The surface this nanobody covers is made mostly of loops, with the edge of a helix alongside. It belongs to a DUF3293 domain-containing protein from Comamonas. All structures and binding effects described here come from computation, and none has been measured.

Target sequence: MPDTVLPEPLLHAYRSTHYRIQGQNWYLQIGEPQPALRPYYQRHAVQSAVYLTACNPLGELLPDEHNARRMEQLRQALQRAGWAYLEGFGEDPQGEWPGESSVLILGMDLHTARAWGQQWQQNALLYCGADTVPQLVLLR

Starting binder sequence: QLQLVESGGGLVQAGGSMRLSCAASRNIRGYVVGWHRQAPGKQRELVAKIGYRSIKYADSVKGRFTISRDNTKNTVYLQMNSLKVEDTAVYYCAAINKRAPEFYWGQGTQVTVSS

Here is the predicted structure of the unmutated complex.
Amino acid sequence: MPDTVLPEPLLHAYRSTHYRIQGQNWYLQIGEPQPALRPYYQRHAVQSAVYLTACNPLGELLPDEHNARRMEQLRQALQRAGWAYLEGFGEDPQGEWPGESSVLILGMDLHTARAWGQQWQQNALLYCGADTVPQLVLLR
Amino acid sequence: QLQLVESGGGLVQAGGSMRLSCAASRNIRGYVVGWHRQAPGKQRELVAKIGYRSIKYADSVKGRFTISRDNTKNTVYLQMNSLKVEDTAVYYCAAINKRAPEFYWGQGTQVTVSS
Repeated sequence: MPDTVLPEPLLHAYRSTHYRIQGQNWYLQIGEPQPALRPYYQRHAVQSAVYLTACNPLGELLPDEHNARRMEQLRQALQRAGWAYLEGFGEDPQGEWPGESSVLILGMDLHTARAWGQQWQQNALLYCGADTVPQLVLLR
Repeated sequence: QLQLVESGGGLVQAGGSMRLSCAASRNIRGYVVGWHRQAPGKQRELVAKIGYRSIKYADSVKGRFTISRDNTKNTVYLQMNSLKVEDTAVYYCAAINKRAPEFYWGQGTQVTVSS
């Protein structure tokens, strides 16, 4: 079964993004184990986490107030569904794009993550399993 | 789809100045926008690029060219000062959205620097 091969500049952009957690001095990076996830896994009795934004659906760049409204809707949906989450921010360390408010959702499995990412019209999300290695998951 | 339209090219004497504009069909705040140029018989080369908080120049234009962005007009500018005959080229605007696999080129504008 053939997979879509991402263009190398796009793969580089995803790999260079720092997926930060608000208030923490660590971040997730695609392909790099992040042991700092383990205390959260233990505290919440889970073995997975999903990094998701509601900003800029389908990569379309929206005004800040629209993105803030979408993020609040995402938080409310997560709360109603009973998901624990941390606040995050996807940051471009090179300063080439402005970054995106995000959440780290604790305990969400990959199948559920794909459904949430598609509901919020995202091109991609990160999935972290028990090995704490963030994987880029393309939704389109 | 993002459309890019360059303008401002033409003929200028060496030592002169010229300003190029790249008008985008929609908001470019999150795009990296760059100017590239291609002289006859040469490969297209990056001249300058501007991102959210980043600016980079080719060594050959540092100190002479300035790239800037006006997000309210969806426009990126290239101010070219102290022009040299070797700056003669077709100048192309390009944009990339690093959140999606999108890369766009304009049609180009000719800049000719006469001695």

Residues are numbered sequentially along each chain, without an antibody numbering scheme.

## Mutant 1: Y52M

Q: Is predicted binding stronger or weaker with the binder edit Y52M?

A: Weaker. In CDR2, Y52 makes backbone hydrogen bonds with target G95 and E96 and rests against target W97 and P98. The methionine mutant cannot be placed reliably, which suggests that a flexible chain is a poor substitute for the flat ring.

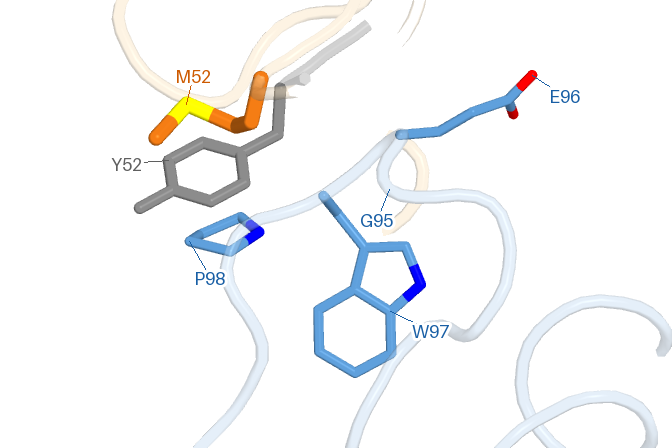
Y52M beside target G95, E96, W97 and P98, with the old side chain gray, the new one orange and target residues blue. These views use one predicted model apiece and draw its polar contacts as dashes; the text counts only contacts that most of the models share.

## Mutant 2: K98W

Q: Rank K98W against the best design so far, still the starting one: which is predicted to bind more strongly?

A: Neither; they look equivalent, so K98 stays. This CDR3 lysine lies against target W97 and forms a salt bridge with target E96. Tryptophan meets target A13, W97 and E100 in a shifted pose, while binder R99 loses its contact with W97. Gains and losses may cancel.

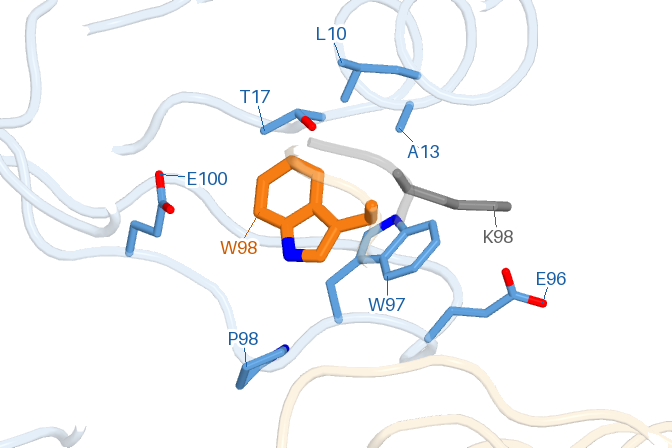
K98W among target A13, E96, W97 and E100.

## Mutant 3: V32N/G51H/Y52W/K98Y

Q: Is the computed effect of V32N/G51H/Y52W/K98Y on affinity enhancing, neutral or detrimental?

A: Detrimental. All four original residues touch the target loop from G95 to P98, binder G51 only lightly, and the mutant has no dependable pose. Added bulk may crowd that loop, but no single edit can be blamed.

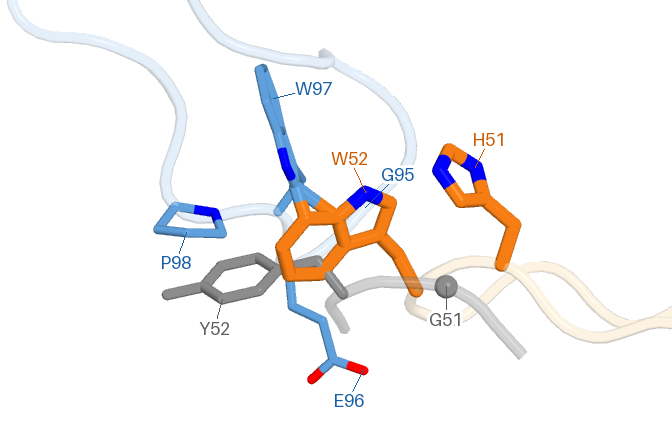
Y52W and G51H beside target G95, E96, W97 and P98.

## Mutant 4: I96L

Q: Is predicted binding lower or higher after I96L?

A: Higher, and I96L is carried forward. Neither isoleucine nor leucine keeps a steady target contact from this CDR3 position, so the contacts do not explain the gain.

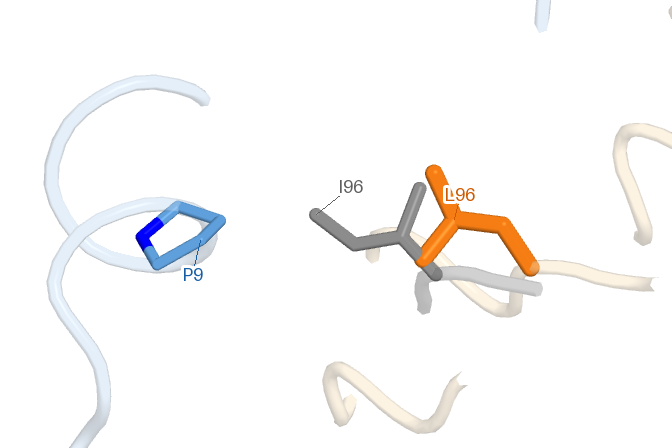
I96L near target P9.

## Mutant 5: N97L

Q: Pick the word for the N97L mutant's expected binding: stronger or weaker?

A: Weaker. In CDR3, N97 hydrogen-bonds to the backbone of target G59 and leans on target L61. Leucine's side chain cannot make that bond, which may be why the binder's placement becomes uncertain.

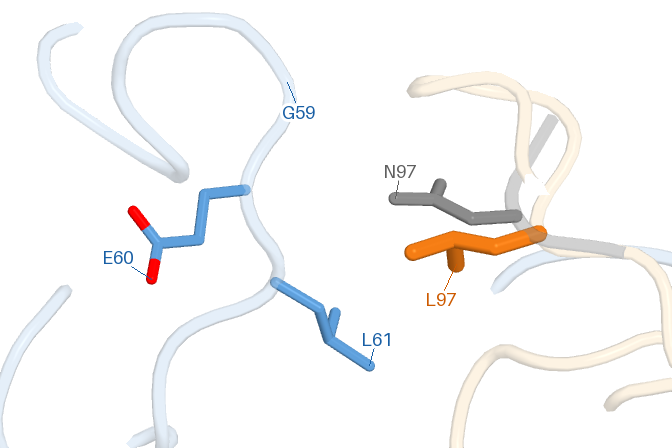
N97L beside target G59, E60 and L61.

## Mutant 6: E102Q

Q: Which is modelled to bind more strongly, E102Q or the best design so far?

A: Neither; they are about equal, and the edit is set aside. It removes a negative charge from CDR3, but neither side chain has a lasting contact with the target.

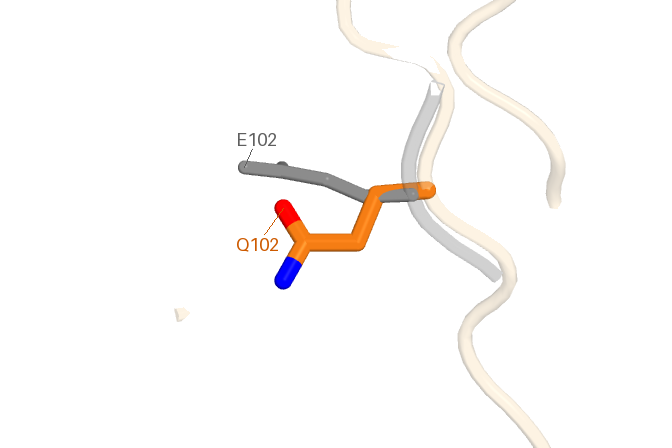
E102Q, with no target residue close enough to draw.

## Mutant 7: N97I

Q: Classify the predicted effect of N97I on affinity: enhancing, neutral or detrimental?

A: Detrimental. Like leucine, isoleucine lacks the amide that bonds to target G59, and no reliable pose emerges. Both results suggest that this bond matters in the current arrangement of CDR3.

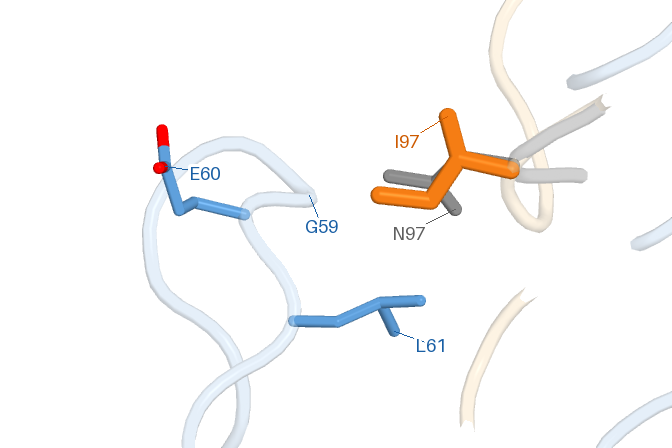
N97I laid onto the earlier design's pose, beside target G59, E60 and L61.

## Mutant 8: S54I

Q: Does S54I leave computed binding lower or higher?

A: Much lower. S54 in CDR2 only grazes target Q94, G95 and E96, yet with isoleucine the model finds no convincing fit. A branched, greasy side chain may be unsuited to this polar loop edge.

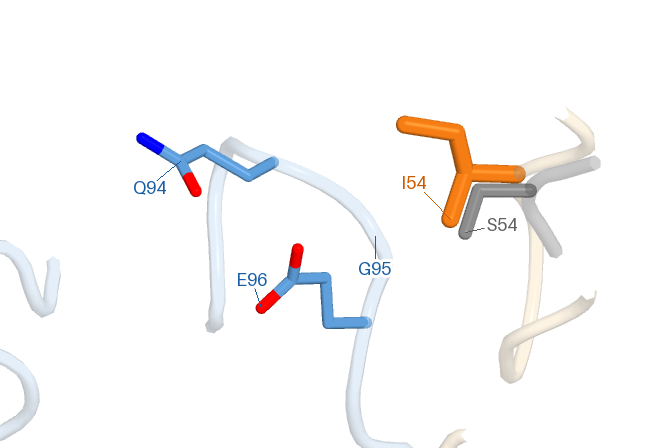
S54I beside target Q94, G95 and E96.

## Mutant 9: G51Q

Q: Is the G51Q mutant's predicted binding stronger or weaker?

A: Weaker. G51 brushes target G95 and E96, next to where CDR2 pairs with the target backbone. The glutamine mutant's pose is uncertain, perhaps because a side chain here obstructs that close approach.

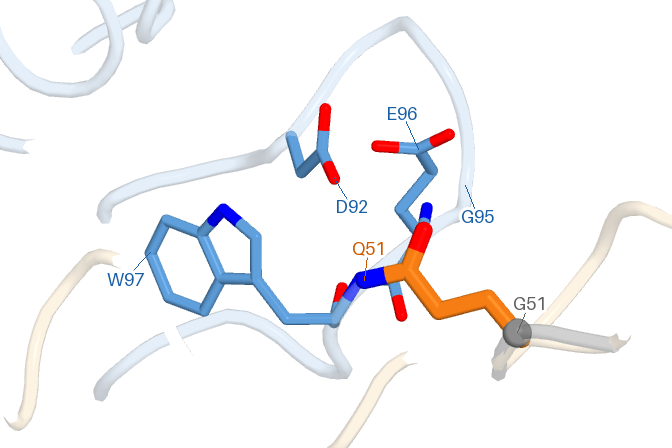
G51Q laid onto the earlier design's pose, near target D92, G95, E96 and W97.

## Mutant 10: R26N

Q: Rank R26N against the best design so far: which has the stronger predicted binding?

A: Neither; they look alike, and R26 stays. This CDR1 position has no steady hold on the target with either residue, so its charge seems to matter little.

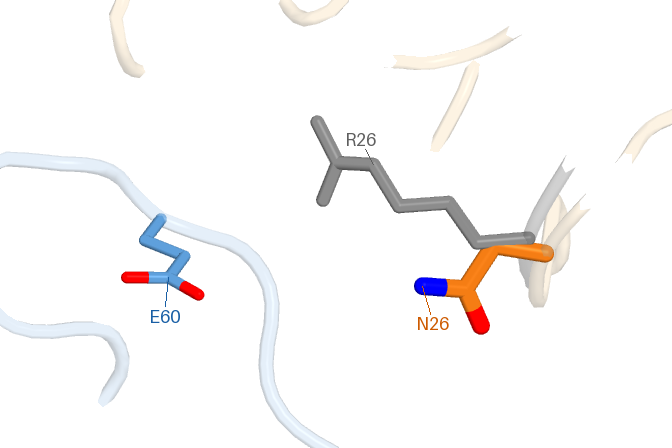
R26N near target E60.

## Mutant 11: N97L/R99Y/P101L/E102Q

Q: Classify the modelled effect of N97L/R99Y/P101L/E102Q on affinity: enhancing, neutral or detrimental?

A: Strongly enhancing, and all four CDR3 edits are carried forward. Binder R99 lies against target G59, L61 and W97 and forms a salt bridge with target E100. Tyrosine gives up the salt bridge but contacts all four, hydrogen-bonds to the backbone of target P98, and bonds through its own backbone to target N123. Binder P101 rests on target L10, whereas leucine reaches target L6, Y14, N123 and L138, a largely hydrophobic patch.

Binder L97 loses the bond to target G59 and only skims target L10, G59 and W97, while binder Q102 just reaches L10. The pose shifts: binder V32 gains packing against target W97, and binder K49 and Y52 against target E96. Binder R29 loses its salt bridge with target D64, binder Y31 leaves target L61, and Y52 loses its backbone bond to target G95.

The new contacts of Y99 and L101 plausibly outweigh these losses, though neither edit is tested alone. N97L by itself weakens predicted binding, so an edit that is unfavorable alone can still belong to a favorable set.

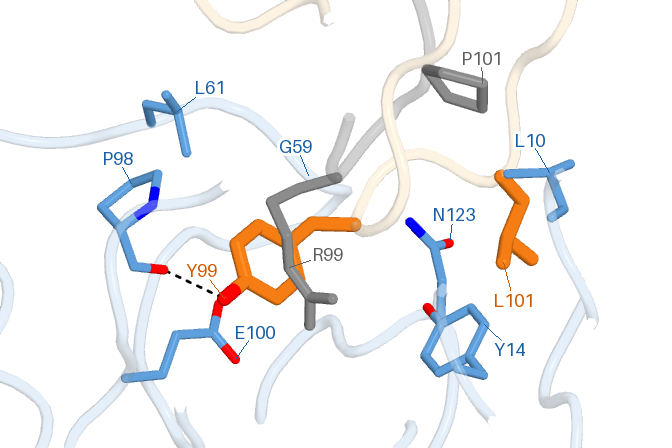
R99Y and P101L among target L10, Y14, G59, L61, P98, E100 and N123.

## Mutant 12: Q102M

Q: Is expected binding lower or higher after Q102M?

A: Neither; it is essentially the same, so Q102 stays. Both side chains merely graze target L10, probably too lightly for methionine's hydrophobicity to count.

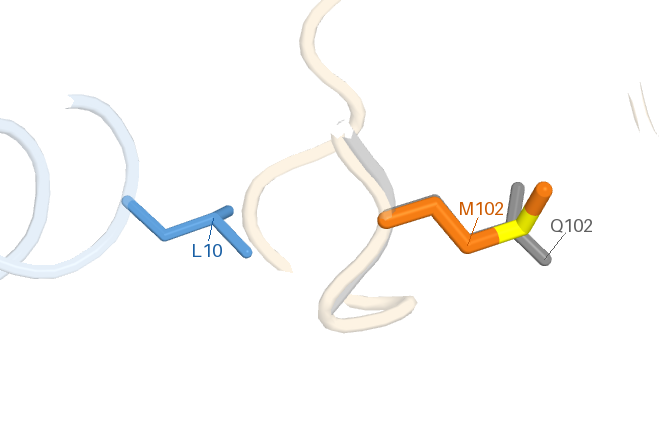
Q102M near target L10.

## Mutant 13: L96Y

Q: Pick the word for predicted binding with L96Y: stronger or weaker?

A: Much weaker. In the best design so far, binder L96 now nestles against target P9, L10 and W97. Tyrosine meets the same residues, so the contacts alone do not explain the drop. Its larger, hydroxyl-bearing ring may fit this nonpolar spot poorly.

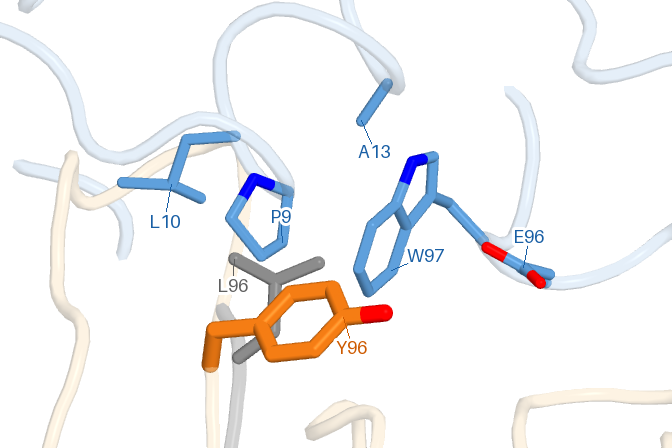
L96Y among target P9, L10, A13 and W97.

## Mutant 14: V32D

Q: Which is computed to bind more strongly, V32D or the best design so far?

A: The best design so far, by a wide margin. V32 in CDR1 sits against target E96 and W97, and the aspartate mutant has no trustworthy placement. It probably suffers both from lost nonpolar contact and from repulsion by E96.

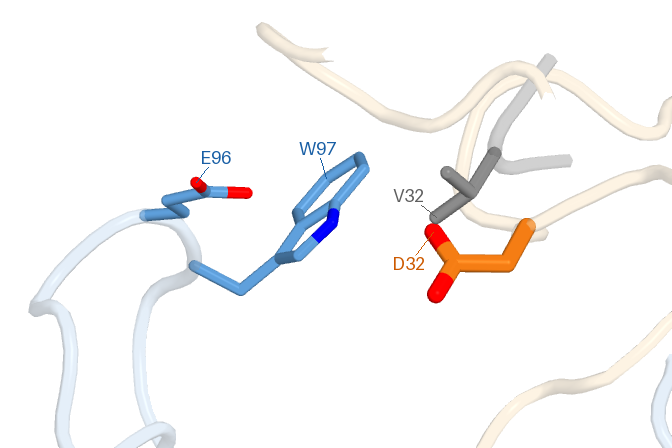
V32D beside target E96 and W97.

## Mutant 15: G51K

Q: Is G51K predicted to be enhancing, neutral or detrimental for affinity?

A: Strongly detrimental. Binder G51 lightly touches target E96, but lysine yields no clear pose despite its opposite charge. As with glutamine, lack of room is the likely reason.

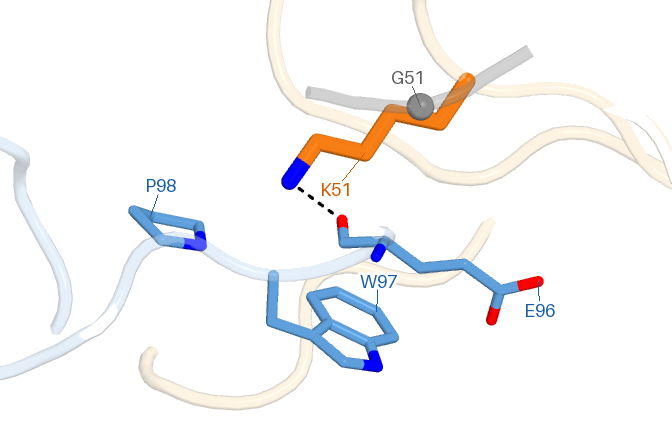
G51K beside target E96, W97 and P98.

## Mutant 16: V32T/Y52T/S54N/Y99D

Q: Is modelled binding lower or higher after V32T/Y52T/S54N/Y99D?

A: Much lower. Binder D99 keeps the backbone bond to target N123, but loses tyrosine's packing and its bond to target P98, and brings a negative charge close to target E100. Binder T32 only grazes target E96, and both it and binder L96 lose contact with target W97.

Binder T52 still pairs with the backbone of target E96, adds another bond to it and touches target W97 and P98. Binder N54 gains a bond to the backbone of target Q94 and closer contact with G95 and E96. Repulsion and lost packing may outweigh these gains, but the edits are not tested separately.

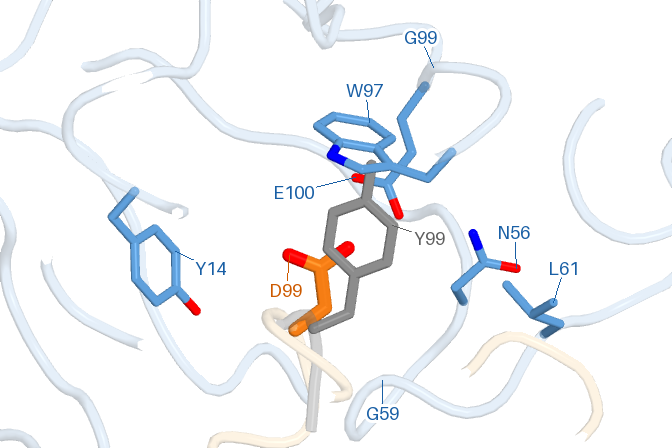
Y99D among target G59, L61, W97 and E100.

## Mutant 17: Y31S

Q: Is the Y31S mutant expected to show stronger or weaker binding?

A: Stronger, and the edit is kept. Y31 in CDR1 no longer has a steady target contact, and serine only brushes target W97. Shedding an idle ring may help the loops settle, but the contacts give no clear explanation.

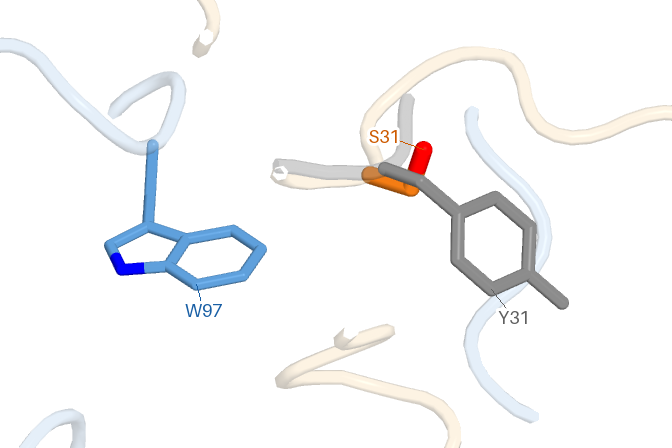
Y31S near target W97.

## The resulting design

The best design overall carries Y31S/I96L/N97L/R99Y/P101L/E102Q and is predicted to bind far better than the starting one.

Final binder sequence: QLQLVESGGGLVQAGGSMRLSCAASRNIRGSVVGWHRQAPGKQRELVAKIGYRSIKYADSVKGRFTISRDNTKNTVYLQMNSLKVEDTAVYYCAALLKYALQFYWGQGTQVTVSS

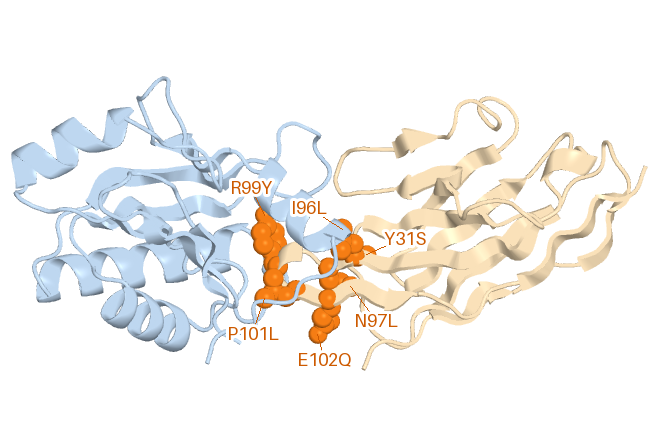
The whole final complex, with the target pale blue, the binder pale orange and side chains that differ from the start as orange spheres.

## What this target wants

The predictions favor a close fit around the target loop from G95 to P98. Binder Y52 and R53 pair with its backbone, with an aromatic ring at 52 against target W97 and P98. Binder K49 supplies a positive charge for target E96, and V32 a small nonpolar contact with target E96 and W97. Nearby, binder G51 and S54 appear best kept small.

In CDR3, they favor broad hydrophobic and aromatic contact. Binder L96 covers target P9, L10 and W97, and binder F103 covers target P7, P9 and L10. Binder K98 lies along target A13, Y14 and W97 and hydrogen-bonds to Y14 and T17, although tryptophan does about as well in the starting design. Binder Y99 and L101, which arrive as part of a set, extend the interface to target N123, with the tyrosine combining packing and hydrogen bonds.

The predictions argue against long side chains at binder position 51, methionine at 52, isoleucine at 54 and tyrosine at 96, and against making 97 hydrophobic without the accompanying CDR3 edits. Serine is preferred to tyrosine at 31 in the final pose, while the single edits tried at 26 and 102 make little difference. Negative charge facing target E96 or E100 looks best avoided, at binder position 32 and probably also at 99.